Designing a minibinder for a Micrarchaeota DUF192 protein

A tryptophan sits in a loop of the DUF192 domain-containing protein from unclassified Candidatus Micrarchaeota, in a site it shares with several phenylalanines and methionines. Here a 66-residue minibinder is mutated against that surface. Every structure and binding outcome below comes from prediction, and none has been measured.

The target sequence, possibly one domain of the protein: MVQVRKKANKRVLWPYCATASTHFRKMKGIMFKKAFEPLLFDFDEEGTRRNAIHSFFCPQFDAVFLDSSKKIVDVIPQIKPWNPFIVPAKPARYLIETPAGDAKRVRVKIGMQLEWK

The starting binder: MPNLSPDERERAMATGQIFEDVAELLKDYTVEFKDEGTQQELQDFLKNKAKFDRMFEAHKQYVAAN

A model of the two together, with the target as the first chain:
Amino acid sequence: MVQVRKKANKRVLWPYCATASTHFRKMKGIMFKKAFEPLLFDFDEEGTRRNAIHSFFCPQFDAVFLDSSKKIVDVIPQIKPWNPFIVPAKPARYLIETPAGDAKRVRVKIGMQLEWK
Amino acid sequence: MPNLSPDERERAMATGQIFEDVAELLKDYTVEFKDEGTQQELQDFLKNKAKFDRMFEAHKQYVAAN
């Protein structure tokens, strides 16, 4: 578990964010869950198509994509289940998947710099 | 001969890899739901797995036709 904050003012966006550390955990993500805590992914390399995600067997969620400097580069809200191929609009290294509506609730914006520990 | 541009082919191959990875994961969950799940959980999973399998088959046919 890590805490995710806005770097500029230390505002806590998510006090408890799970991490996906293995290929299996990254592929499974939030599959088969009805409720879940935000999940942080590290793709290891920045990219667009190479870092595509899916929503098979997933609840509806928001995707927050970040580049290598942990700056938000894309926010895709309200992703519906059964989408095989979801690509960030800009190269991304990190992803936070949240319950649908969370991105708006915590007021994330493209260009916002995040940090976590 | 497929009529996909290089970009379209790359996208189709990446999509296919996601289908393959999810299909592999579903093998474990099929066993888990049969052994550990409630009857409703099993039926829900099997219904959703059938939907996934149809989408995967459609993708394979799309790639084969192009």

The binder's first helix runs from target R49 and F85 past F56 to K28 and F32, while its second covers target F56, F57 and W82. Each candidate is made from, and compared with, the best design so far, called the parent sequence.

What happens with K51R and D53F in the second helix? Predicted binding is sharply reduced. Binder K51 originally rests on target W82, and D53 has no stable partner. The mutant cannot be placed reliably on the target, so its contacts offer no explanation.

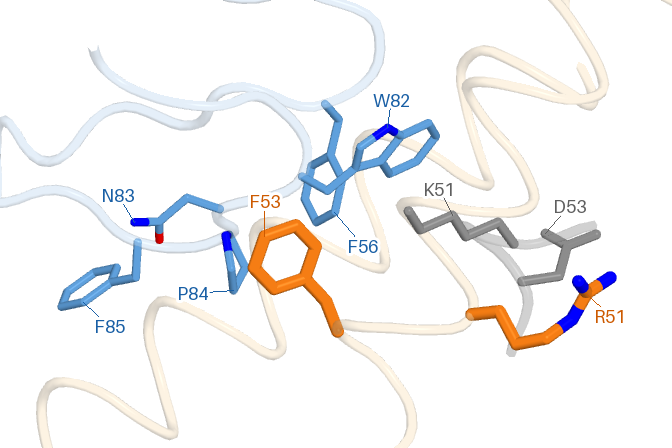
D53F and K51R overlaid on the parent's pose near target F56, W82 and F85, with old side chains gray, new ones orange and target residues blue. Only one of the repeated predictions is pictured each time, with dashes for its possible hydrogen bonds; the text goes by what most predictions agree on, which may be fewer bonds.

How do D7E and K51D fare? They reduce predicted binding. The longer acid at binder position 7 loses the salt bridge to target R49, while D51 still meets target W82. Binder F52 gains W82, but F45 leaves target F57. Either mutation could be responsible.

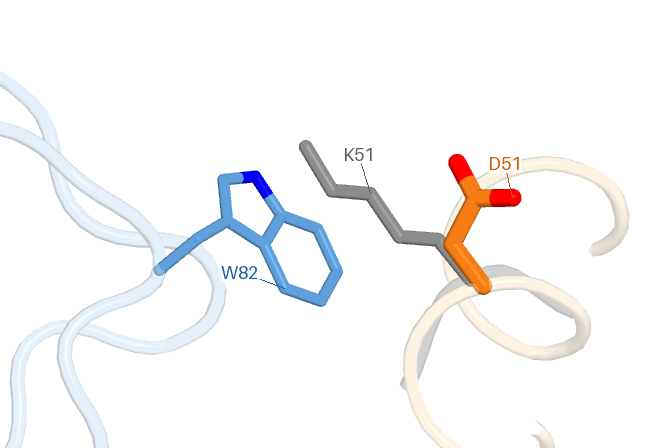
K51D beside target W82.

What about R11L and F19L in the first helix? Predicted binding is greatly reduced. L11 keeps target F85 and removes a positive charge near target R49. However, L19 holds target F56 without reaching P84, and binder T15 loses F85. The lost packing may outweigh any relief from repulsion.

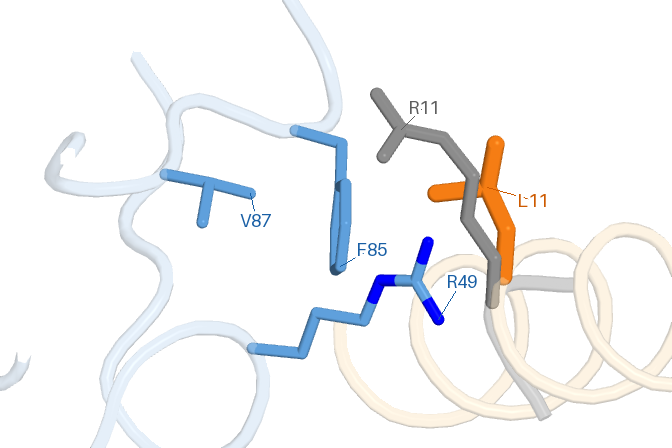
R11L near target R49, F85 and V87.

Does pairing I18L with K51R help? No, predicted binding is reduced. Leucine keeps target A52 and F85 but trades H54 for I53, while R51 stays on target W82. Leucine's different branching may fit this spot less well.

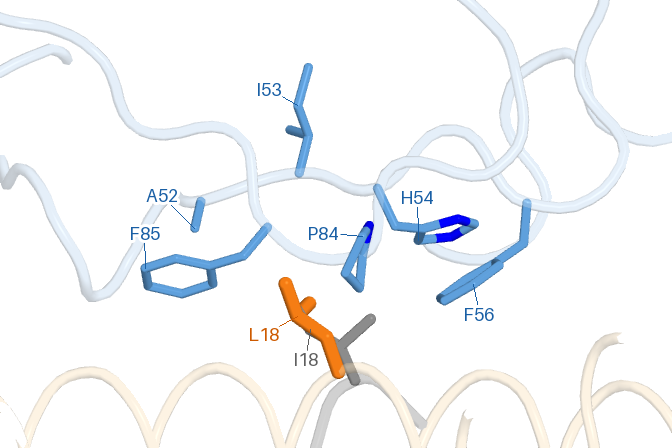
I18L among target A52, I53, H54 and F85.

What does A14L do alongside K51R? The pair improves predicted binding and becomes the parent sequence. Alanine touches only target F85, whereas leucine also reaches R49, plausibly covering the nonpolar stem of that arginine. Binder R51 keeps target W82, and its share of the gain is unknown.

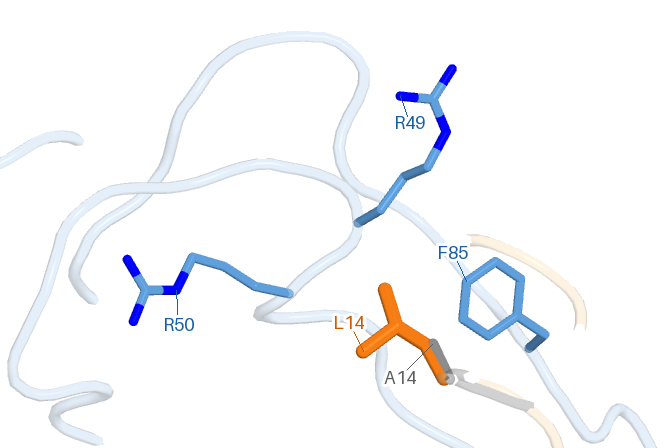
A14L near target R49, R50 and F85.

Do T38S and Q61A make a difference? Predicted binding is essentially unchanged, so the parent sequence stays. Neither binder position, one in the loop and one in the second helix, steadily touches the target before or after.

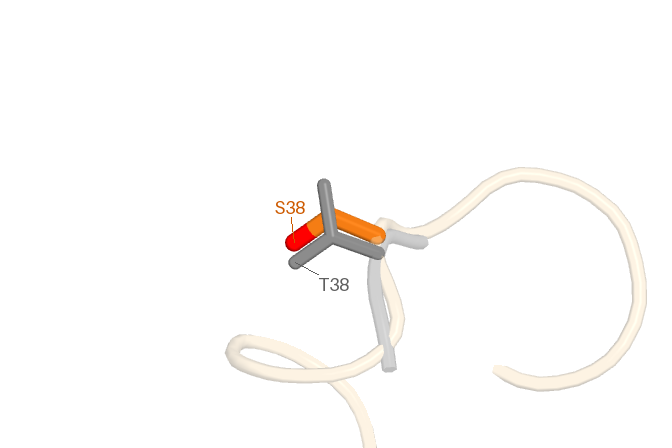
T38S, with no target residue close enough to show.

How about D7K with I18N? This leaves predicted binding about level. K7 gives up the salt bridge to target R49. N18 loses target A52 and F85, but keeps H54 and hydrogen bonds to the P84 backbone, which may compensate. Neither mutation is kept.

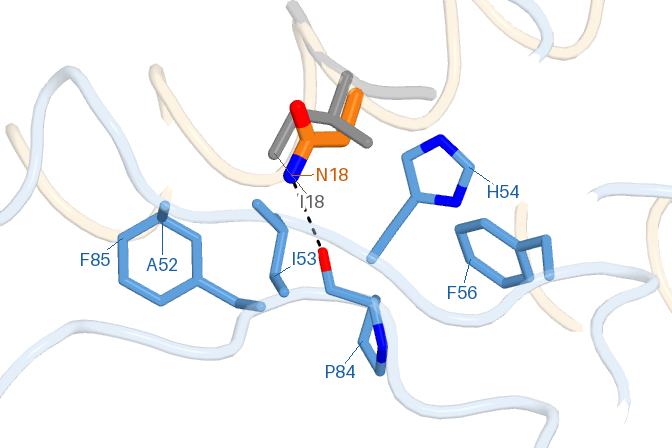
I18N among target A52, H54, P84 and F85.

What comes of L14D and D21M? Predicted binding is reduced, even though D14 adds a salt bridge to target R49 and still touches F85. M21 lies against target M27, as the aspartate does. One reading is that stripping water from a charge at position 14 costs more than the bridge repays.

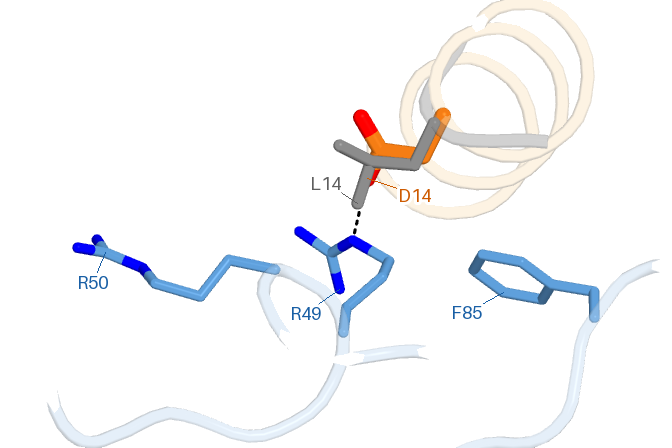
L14D near target R49, R50 and F85.

How does the site take V22L and Y29W? The larger side chains reduce predicted binding. L22 adds target M27 and M31 to H54 and F56. W29 stays against target K28 and F32 but loses tyrosine's hydrogen bond to K28, and binder L26 slips off F32. Crowding is a possible cause.

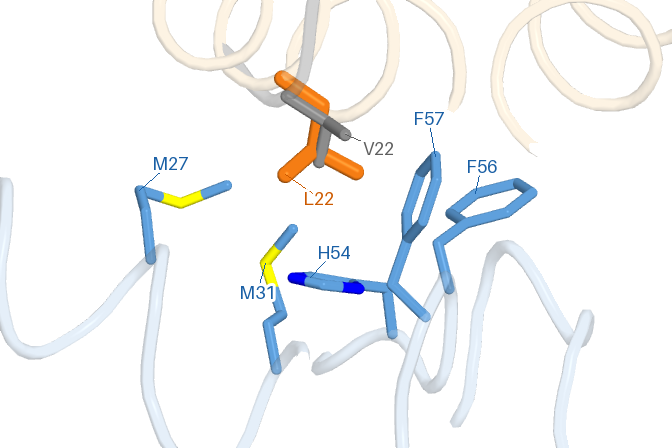
V22L among target M27, M31, H54 and F56.

And L25A with Y29F? Predicted binding is improved, and both mutations join the parent sequence. Leucine spans target F24, M27, K28, M31 and F32, while alanine keeps only M31. F29 drops the hydrogen bond to target K28 but adds M31 to its packing. Binder D28 now rests on target F24 and K28, and binder V22 reaches target F57, suggesting that the helix settles differently with less bulk.

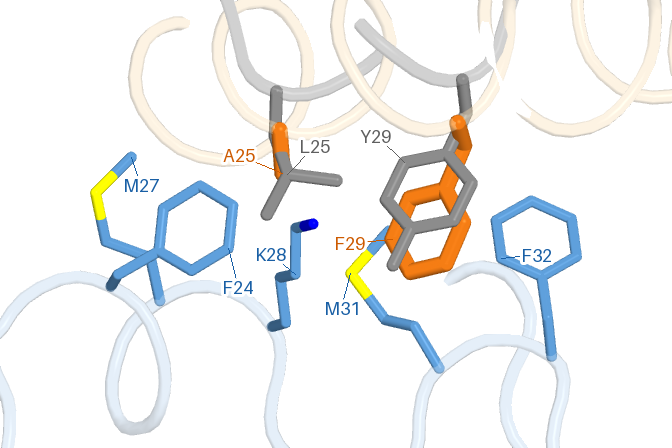
L25A and Y29F facing target F24, M27, K28, M31 and F32.

Do D44E and N48L shift anything? Predicted binding is about the same, and neither is retained. L48 touches target F57 and W82 just as asparagine does, and position 44 remains without a partner. Binder D28 loses target F24 and its salt bridge to K28, at little apparent cost.

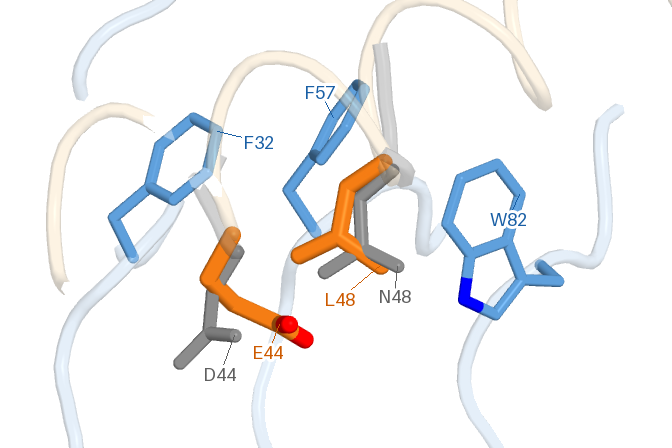
N48L and D44E with target F32, F57 and W82.

What if A25L restores the leucine, together with L42Y? Predicted binding is effectively unchanged, so the parent sequence stands. L25 exchanges target M31 for F24, M27 and K28, while binder V22 and D28 lose their recently gained packing. Position 42 stays out of contact. The two arrangements seem comparable, so alanine itself may not be essential.

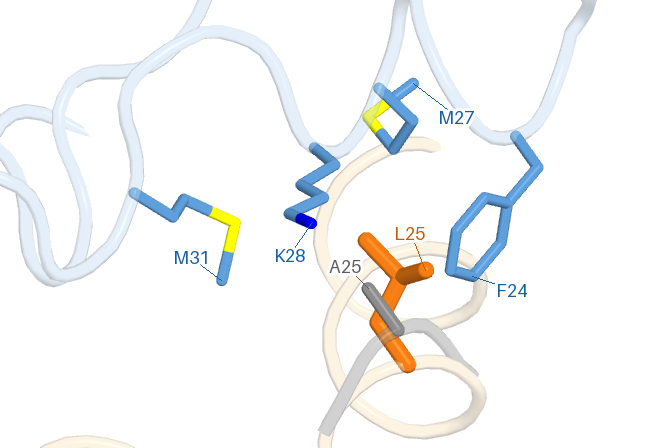
A25L facing target F24, M27, K28 and M31.

Where do D21P and D28E lead? To a large reduction in predicted binding. P21 rests on target M27, which aspartate only grazes, and E28 keeps target F24 and the K28 salt bridge. These contacts explain little, but proline lacks a backbone amide hydrogen and may distort the first helix.

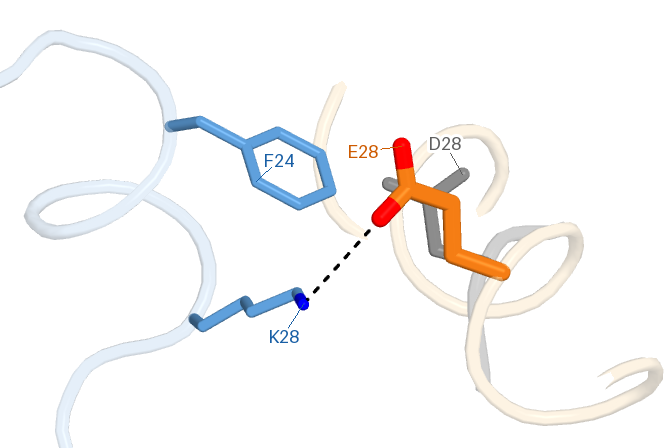
D28E beside target F24 and K28.

What is the effect of E32Q and K49R? Predicted binding holds roughly steady, and the pair is set aside. Position 32 loses a glancing contact with target K28, and position 49 only brushes target F57 with either side chain.

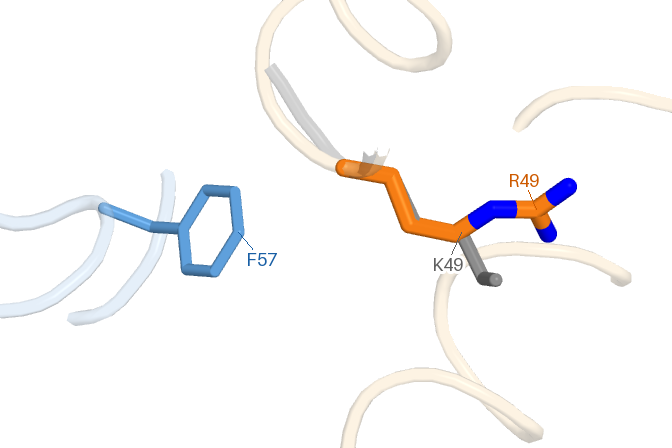
K49R beside target F57.

How do V22K and F33A turn out? Predicted binding is strongly reduced. K22 hydrogen bonds to target H54 and the M27 backbone, but abandons valine's packing against F56 and F57. Target F32 loses both the binder's ring at position 33 and its L26. The new polar bonds probably cannot replace that nonpolar cover.

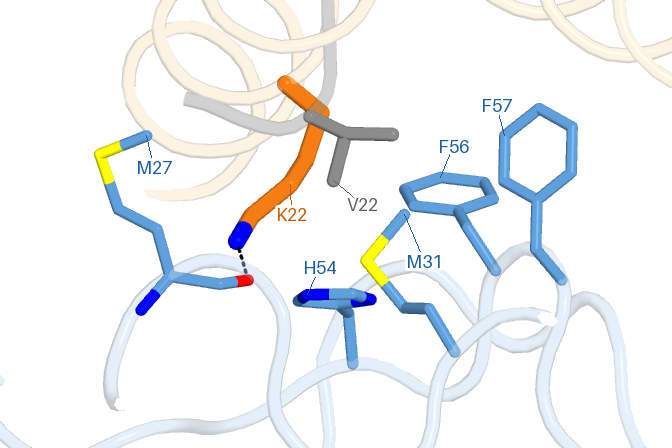
V22K among target M27, M31, H54, F56 and F57.

What do L26V and F52I bring? They reduce predicted binding markedly. V26 still touches target F32 and F57, and I52 still touches F56, F57 and W82, but smaller, beta-branched residues may fill the space poorly and favor a helix less. Elsewhere, binder F19 loses target P84, and binder D28 loses target K28.

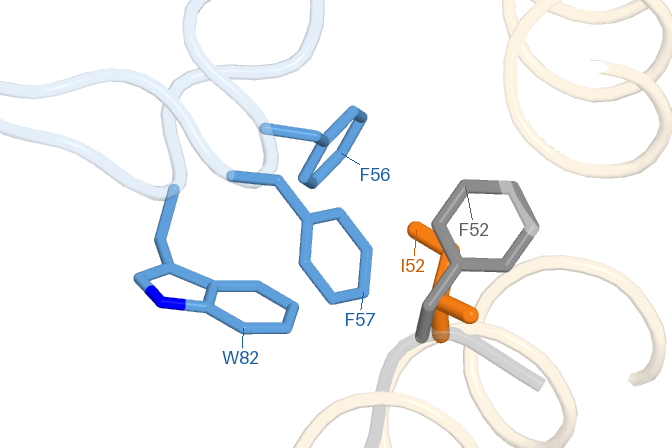
F52I against target F56, F57 and W82.

How does R11L fare with F45L? Predicted binding is reduced. L11 keeps target F85 and L45 keeps target F32, so apart from binder D28 leaving target F24, the contacts give few clues. Both candidates carrying R11L fall behind, though neither tests it alone.

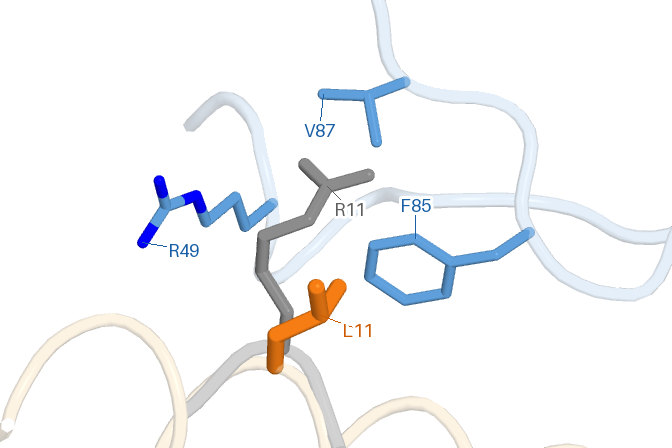
R11L near target R49, F85 and V87.

The best design overall carries A14L, L25A, Y29F and K51R, with a confidently modelled interface and improved predicted binding over the start.

Its sequence: MPNLSPDERERAMLTGQIFEDVAEALKDFTVEFKDEGTQQELQDFLKNKARFDRMFEAHKQYVAAN

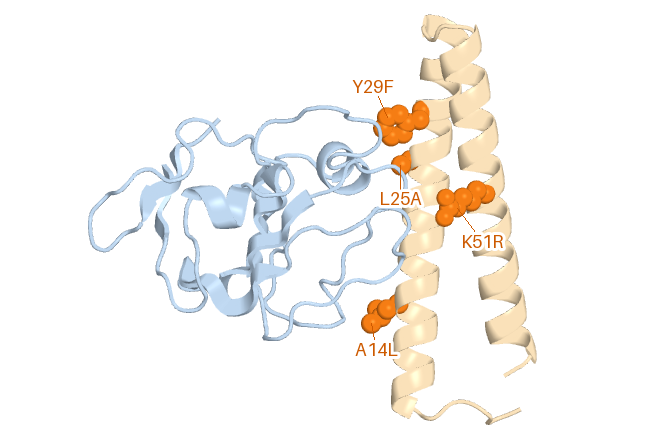
The final complex, with the target pale blue, the binder pale orange and the side chains from A14L, L25A, Y29F and K51R as orange spheres.

The predictions favor well-fitted nonpolar cover for this target's aromatic rings, although paired mutations leave individual preferences tentative. On the binder's first helix, that means L14 and I18 against target F85, F19 against target F56 and P84, and a compact V22 against target H54, F56 and F57. Binder L26, F29, F33 and F45 surround target F32. On the second helix, F52 spans target F56, F57 and W82, with R51 alongside the tryptophan.

Binder position 25 appears to accept alanine or leucine. Acids at binder positions 7, 10 and 28 pair with target R49 and K28, though the bridges from 7 and 28 can go with little predicted change. The predictions argue against charge at 14 or 22, proline within the first helix, extra bulk at 22 and 29 together, and trimming the binder phenylalanines that meet the target's rings.